The target is Gypsy retrotransposon integrase-like protein 1, from Amniota.

Target sequence: MVRSGKNGDLHLKQIAYYKRTGEYHSTTLPSERSGIRRAAKKFVFKDKKLFYVGKDRKQNRLVIVSEEEKKKVLRECHENDTGAHHGISRTLTLVESNYYWTSVTNDVKQWVWLCI

Starting minibinder sequence: SSPALRRMARALAEVLEQRLGVTEFSPGDILTPADDDPEPRPGESDAERDERMMRTAVRAIARRIGVSEERLYGLLLEALQ

Here is the predicted structure of the unmutated complex.
Amino acid sequence: MVRSGKNGDLHLKQIAYYKRTGEYHSTTLPSERSGIRRAAKKFVFKDKKLFYVGKDRKQNRLVIVSEEEKKKVLRECHENDTGAHHGISRTLTLVESNYYWTSVTNDVKQWVWLCI
Amino acid sequence: SSPALRRMARALAEVLEQRLGVTEFSPGDILTPADDDPEPRPGESDAERDERMMRTAVRAIARRIGVSEERLYGLLLEALQ
Repeated sequence: MVRSGKNGDLHLKQIAYYKRTGEYHSTTLPSERSGIRRAAKKFVFKDKKLFYVGKDRKQNRLVIVSEEEKKKVLRECHENDTGAHHGISRTLTLVESNYYWTSVTNDVKQWVWLCI
Repeated sequence: SSPALRRMARALAEVLEQRLGVTEFSPGDILTPADDDPEPRPGESDAERDERMMRTAVRAIARRIGVSEERLYGLLLEALQ
């Protein structure tokens, strides 16, 4: 299970560190180690990046933990090549086809609402 | 997982990259099956369990990348010296 919000971004960073190194990040409490190992099964680390692949390992979504990168992705997926804006549902579909972060649904909603 | 097993997983990842050009197996990916193994077998030492886990990982990876299990394990042992 992956946590959401600001704690979700830290949790994703802890997962990435574990996948990359085989060691636990310094912010991972000993009591949290088994949770990191369980959550890490849904990810792979390749090409210096963390990807969410899901329980069945059929997805390939780049994990984003930087607020600036989230904004860039939201902007790119909210607008088509002609400058027209997608609604919440279409924007969310486009984001989730290639990207992963824990608060993605709420972030898309806020982005589209603020655009209006 | 033990410190020894984690060190072996890092060594295997390095062997795969440096000697075989395979970059798709990070240490955490190598450790994942061992993270699921609940306990040592009756009469098995921690060291024997670690070796069993690593041989299992080596066998699976060797099959997936098309090299012999013995070659890959040999390279791992060489790297651990």

All structures and binding effects described here are computed predictions, not measurements.

## Variant 1: positions 28 and 29

Mutating the binder's glycine 28 to tryptophan and aspartate 29 to glutamate gives a variant that ranks lower than the starting design. Neither is placed on the target with confidence, so contacts cannot explain the difference, and neither mutation can be blamed alone. The starting sequence remains the best design so far.

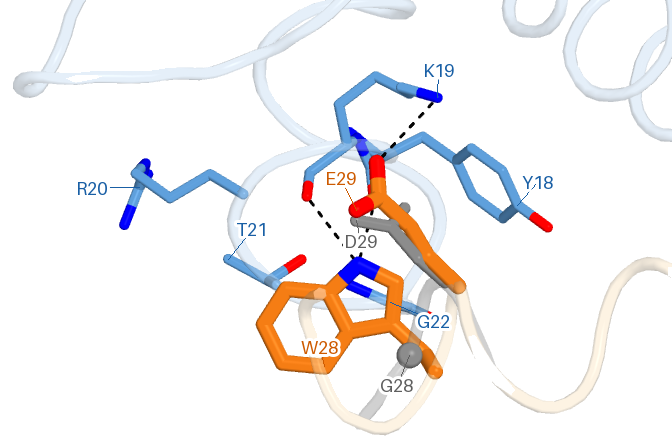
Glycine 28 to tryptophan and aspartate 29 to glutamate near target residues Tyr18 to Gly22, with the old binder laid onto the new pose, old side chains in gray, new ones in orange and target residues in blue. The close-ups each come from a single predicted structure, whose polar contacts are dashed; the description keeps to bonds found in a majority of the models.

## Variant 2: positions 6 and 34

Arginine 6 to threonine, together with alanine 34 to valine, brings a predicted gain. The binder now has a credible placement, in which Thr6, on its first helix, hydrogen-bonds to the backbone of target Gly22 and rests against Gly22 and Glu23. Val34, in a binder loop, makes no lasting contact with the target. A short polar residue may fit this target loop better than arginine, though the mutations are not tested separately. Both are carried forward.

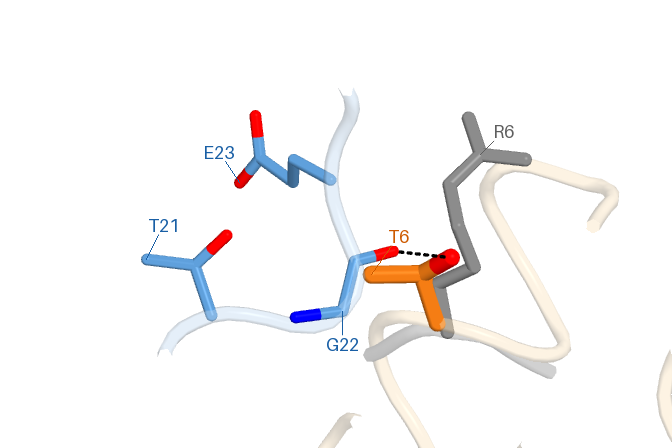
Arginine 6 to threonine, beside target Thr21, Gly22 and Glu23.

## Variant 3: positions 31 and 32

With leucine 31 to serine and threonine 32 to methionine, the modelled interaction gets weaker. In the best design so far, both positions face the target from the second helix: Leu31 touches target Gly22, while Thr32 hydrogen-bonds to Lys19 and lies against Ala40 and Lys41. The variant has no reliable placement. Serine offers less nonpolar surface and methionine lacks a hydroxyl, so either could be responsible.

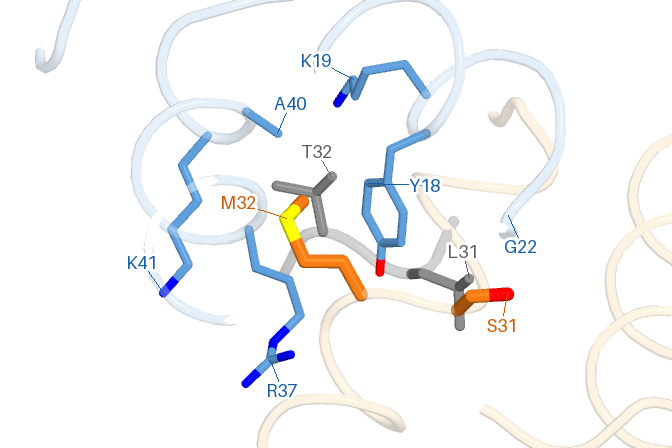
Leucine 31 to serine and threonine 32 to methionine, with target Lys19, Gly22, Ala40 and Lys41.

## Variant 4: position 31

Changing leucine 31 to tyrosine produces a large predicted loss. Leucine sits against target Gly22, but with tyrosine the binder's position becomes uncertain. Glycine has no side chain and lets a neighbor approach the backbone closely, so a long, rigid ring may not fit here.

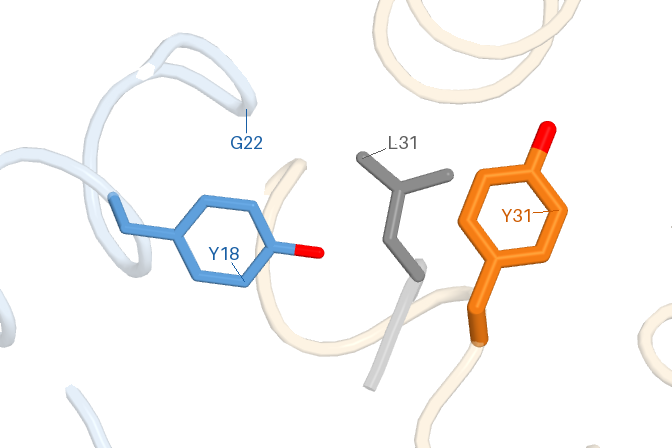
Leucine 31 to tyrosine, near target Tyr18 and Gly22.

## Variant 5: position 29

Aspartate 29 to threonine is disfavored by the calculation. From the second helix, Asp29 forms a salt bridge with target Lys19 and a hydrogen bond to the backbone of Phe45. Threonine can hydrogen-bond but has no charge to pair with lysine, which may be why no dependable complex emerges.

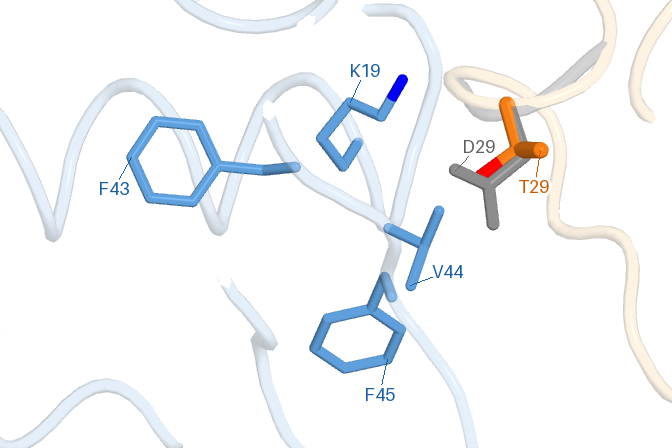
Aspartate 29 to threonine, with target Lys19, Phe43, Val44 and Phe45.

## Variant 6: positions 6 and 31

Combining threonine 6 to glutamine with leucine 31 to glutamine makes predicted affinity much lower. Both original residues touch target Gly22, from different helices, and the variant's contacts cannot be assigned with confidence. Long polar side chains may suit this close approach poorly, although their individual effects are unknown.

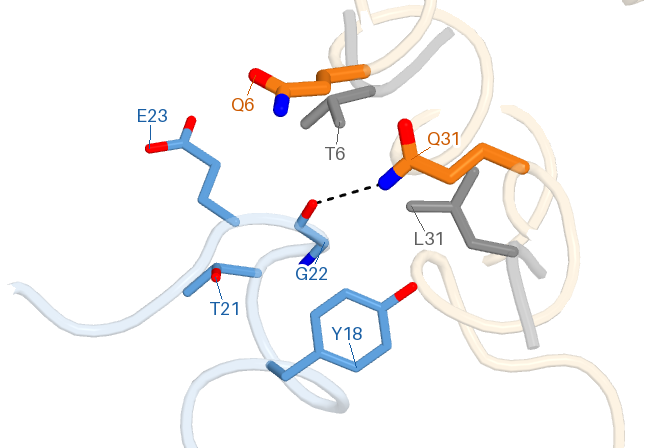
Threonine 6 to glutamine and leucine 31 to glutamine, around target Tyr18, Thr21, Gly22 and Glu23.

## Variant 7: position 36

Aspartate 36 to glutamate leaves the ranking essentially unchanged. Asp36, in a binder loop, forms salt bridges with target Arg37 and Lys41. Glu36 pairs with Arg38 and Lys41 instead, while lying against Arg37 and Arg38. This positively charged target helix seems to offer partners to an acid of either length. The mutation is not kept.

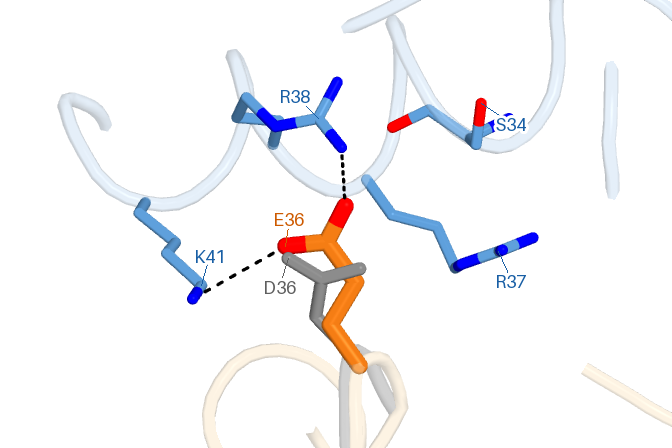
Aspartate 36 to glutamate, alongside target Arg37, Arg38 and Lys41.

## Variant 8: positions 24 and 28

The variant with glutamate 24 to arginine and glycine 28 to aspartate ranks far lower. Binder Glu24, in a loop, only grazes target Phe45, whereas Gly28 forms a backbone-to-backbone hydrogen bond with target Lys19. No trustworthy arrangement is found after the change. Adding a side chain where backbones meet could crowd the interface, but the charge reversal at position 24 may also matter.

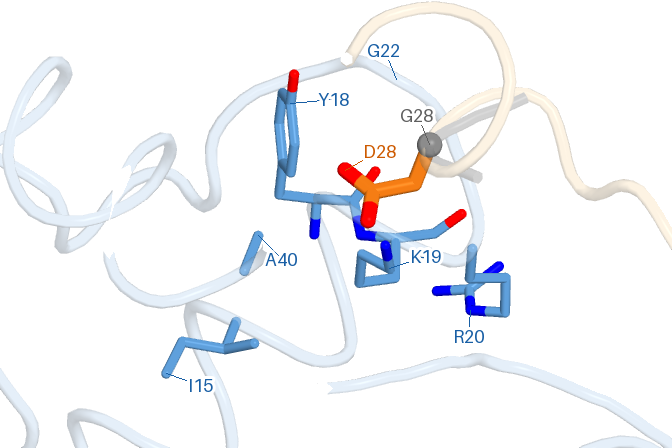
Glycine 28 to aspartate, with the variant laid onto the earlier design's pose near target Tyr18, Lys19 and Arg20.

## Variant 9: position 10

On mutating arginine 10 to glutamate, the modelled interaction gets much weaker. Arg10, on the first helix, hydrogen-bonds to the backbone of target Thr21, while the variant lacks a well-defined binding position. Glutamate cannot donate a hydrogen bond to a backbone carbonyl, and nearby target Glu23 may also repel it.

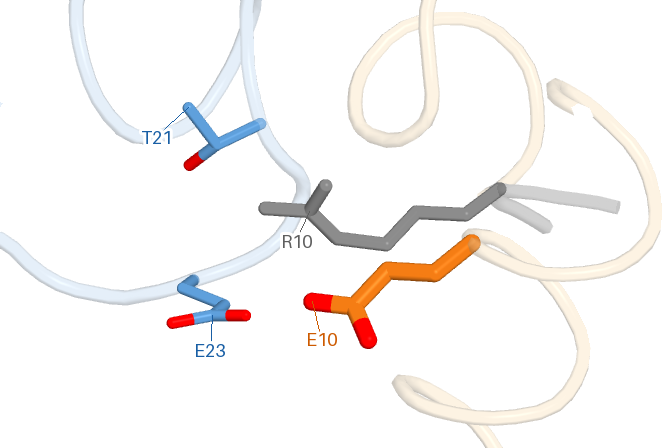
Arginine 10 to glutamate, near target Thr21 and Glu23.

## Variant 10: positions 31 and 35

Leucine 31 to tyrosine plus aspartate 35 to tryptophan is strongly disfavored by the calculation. Before the change, Leu31 touches target Gly22, and the loop residue Asp35 hydrogen-bonds to target Tyr18 and, through its own backbone, to Arg37. Afterward, the contacts are too uncertain to read. Tyr31 already gives a large predicted loss alone, so this result says little about tryptophan.

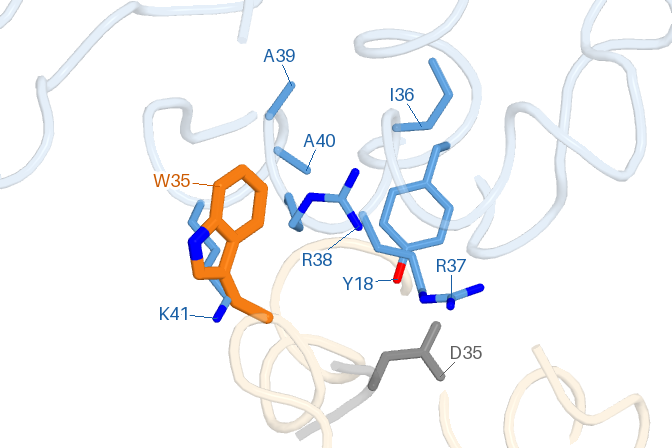
Aspartate 35 to tryptophan, with the variant laid onto the earlier design's pose near target Tyr18 and Ile36 to Lys41.

## Variant 11: position 29

Aspartate 29 to valine leads to a large predicted loss. Valine's nonpolar side chain can reproduce neither the salt bridge to target Lys19 nor the hydrogen bond to the Phe45 backbone, and the binder is no longer placed reliably. Similarly shaped threonine costs less, perhaps because its hydroxyl keeps some polarity here.

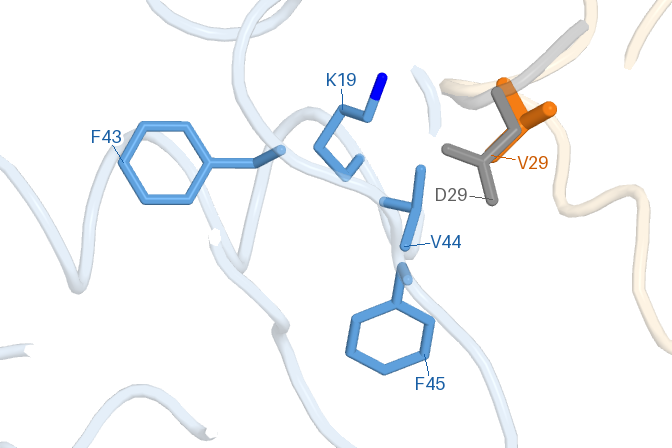
Aspartate 29 to valine, beside target Lys19 and Phe43 to Phe45.

## Variant 12: position 10

After mutation of arginine 10 to tyrosine, predicted affinity is far lower. Arginine's hydrogen bond to the target Thr21 backbone gives way to an unresolved interface. Tyrosine can also donate a hydrogen bond, but its stiff ring may keep the hydroxyl from reaching the same spot.

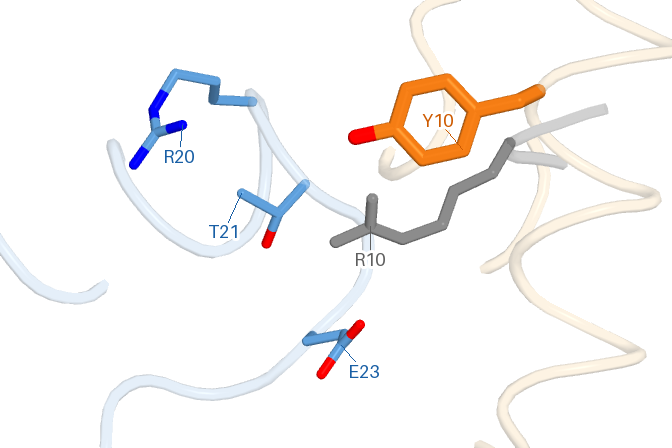
Arginine 10 to tyrosine, with target Arg20, Thr21 and Glu23.

## Variant 13: position 29

Changing aspartate 29 to phenylalanine makes the design rank much lower. The ring has no polar group to replace aspartate's links to target Lys19 and Phe45, and no convincing complex results. Although target Val44 and Phe45 are hydrophobic, the partners that matter here appear to be a charge and a backbone group.

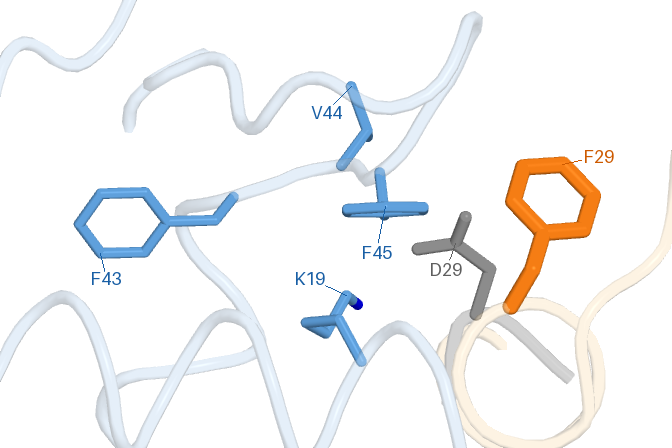
Aspartate 29 to phenylalanine, near target Lys19, Val44 and Phe45.

## Variant 14: positions 1 and 6

Serine 1 to phenylalanine with threonine 6 to histidine weakens the modelled interaction sharply. In the best design so far, the backbone of Ser1, at the binder's tip, hydrogen-bonds to target Tyr24, and Thr6 nestles against Gly22 and Glu23. Where the variant sits is unclear. Histidine may be too bulky for that loop, but its effect cannot be separated from phenylalanine's.

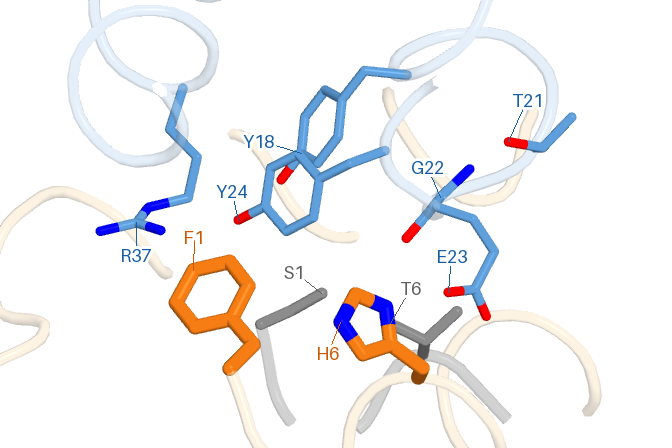
Serine 1 to phenylalanine and threonine 6 to histidine, with target Gly22, Glu23 and Tyr24.

## Variant 15: position 35

Aspartate 35 to leucine gives a predicted loss. Asp35 lies against target Arg37 and hydrogen-bonds to Tyr18, whereas the leucine variant has no dependable placement. Leucine could in principle keep the backbone hydrogen bond to Arg37, so the missing polar side chain is a plausible cause.

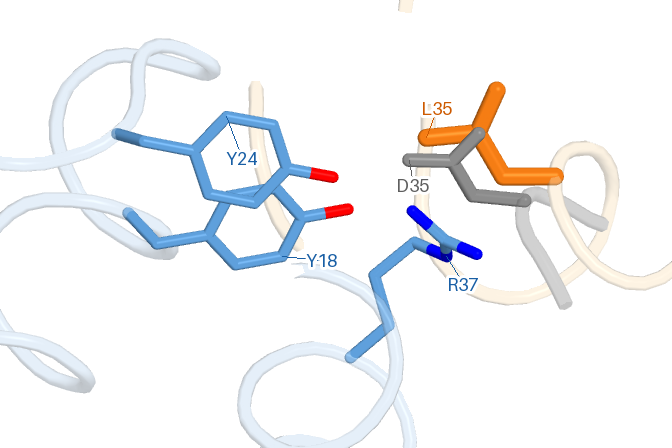
Aspartate 35 to leucine, among target Tyr18, Tyr24 and Arg37.

## Variant 16: position 10

With arginine 10 to glutamine, predicted affinity is higher. Gln10 keeps the hydrogen bond to the backbone of target Thr21 and adds another to Glu23, although binder Asp36 loses its salt bridge with target Arg37. Taken with the glutamate and tyrosine results, this suggests that the site prefers a flexible hydrogen-bond donor and does not need a positive charge. Gln10 joins Thr6 and Val34 in the best design so far.

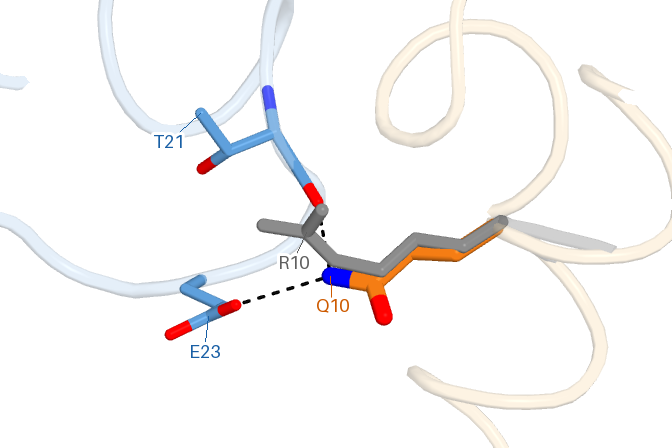
Arginine 10 to glutamine, beside target Thr21 and Glu23.

## Variant 17: position 29

Aspartate 29 to glutamate produces a large predicted gain and is kept. Glu29 retains the salt bridge with target Lys19 and the hydrogen bond to the Phe45 backbone, and now also presses against Lys19, Val44 and Phe45. Elsewhere, binder Ser26 gains contact with target Arg20. The extra methylene group probably lets the acid settle closer to the target strand.

The same mutation appears in variant 1, which ranks lower than the start, but there it comes with Trp28 and without the mutations kept since. A disfavored pair can thus include a mutation that is favored in another setting.

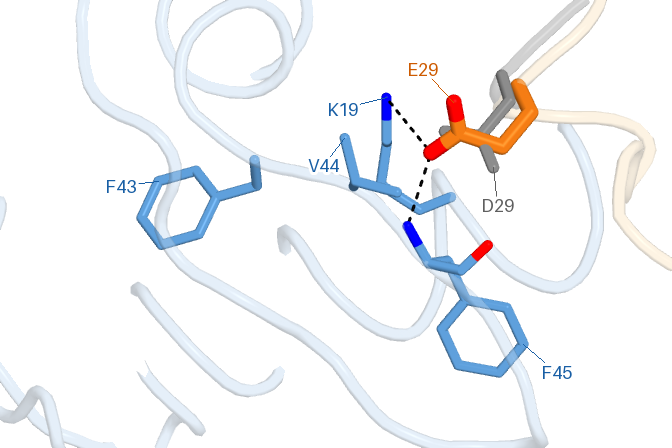
Aspartate 29 to glutamate, with target Lys19, Phe43, Val44 and Phe45.

## The resulting design and the target's preferences

The best design overall carries arginine 6 to threonine, arginine 10 to glutamine, aspartate 29 to glutamate and alanine 34 to valine. It ranks far higher than the start, and its interface is predicted with confidence.

Final sequence: SSPALTRMAQALAEVLEQRLGVTEFSPGEILTPVDDDPEPRPGESDAERDERMMRTAVRAIARRIGVSEERLYGLLLEALQ

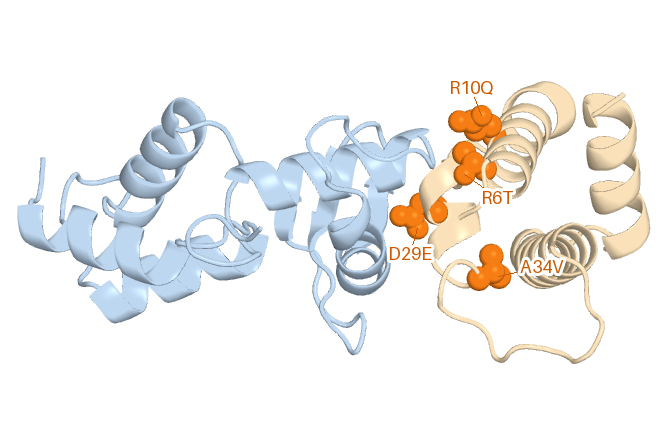
The whole final complex, with the target in pale blue, the binder in pale orange and side chains that differ from the start as orange spheres.

The predictions favor a binder that hydrogen-bonds to the target's backbone around Lys19 to Gly22 and presents acids to its basic residues. The clearest preferences are glutamate at binder position 29, reaching target Lys19 and Phe45, and a flexible donor at position 10, where glutamine engages target Thr21 and Glu23. Aspartate is preferred over leucine at position 35, beside target Tyr18 and Arg37, while either acid serves at position 36, near target Lys41.

The calculation also favors keeping binder Leu31 against target Gly22, along with the compact Thr6, Gly28 and Thr32, although the evidence for those three comes only from paired mutations. It argues against uncharged replacements at position 29, an acid at position 10, and aromatic rings at positions 10, 29 and 31.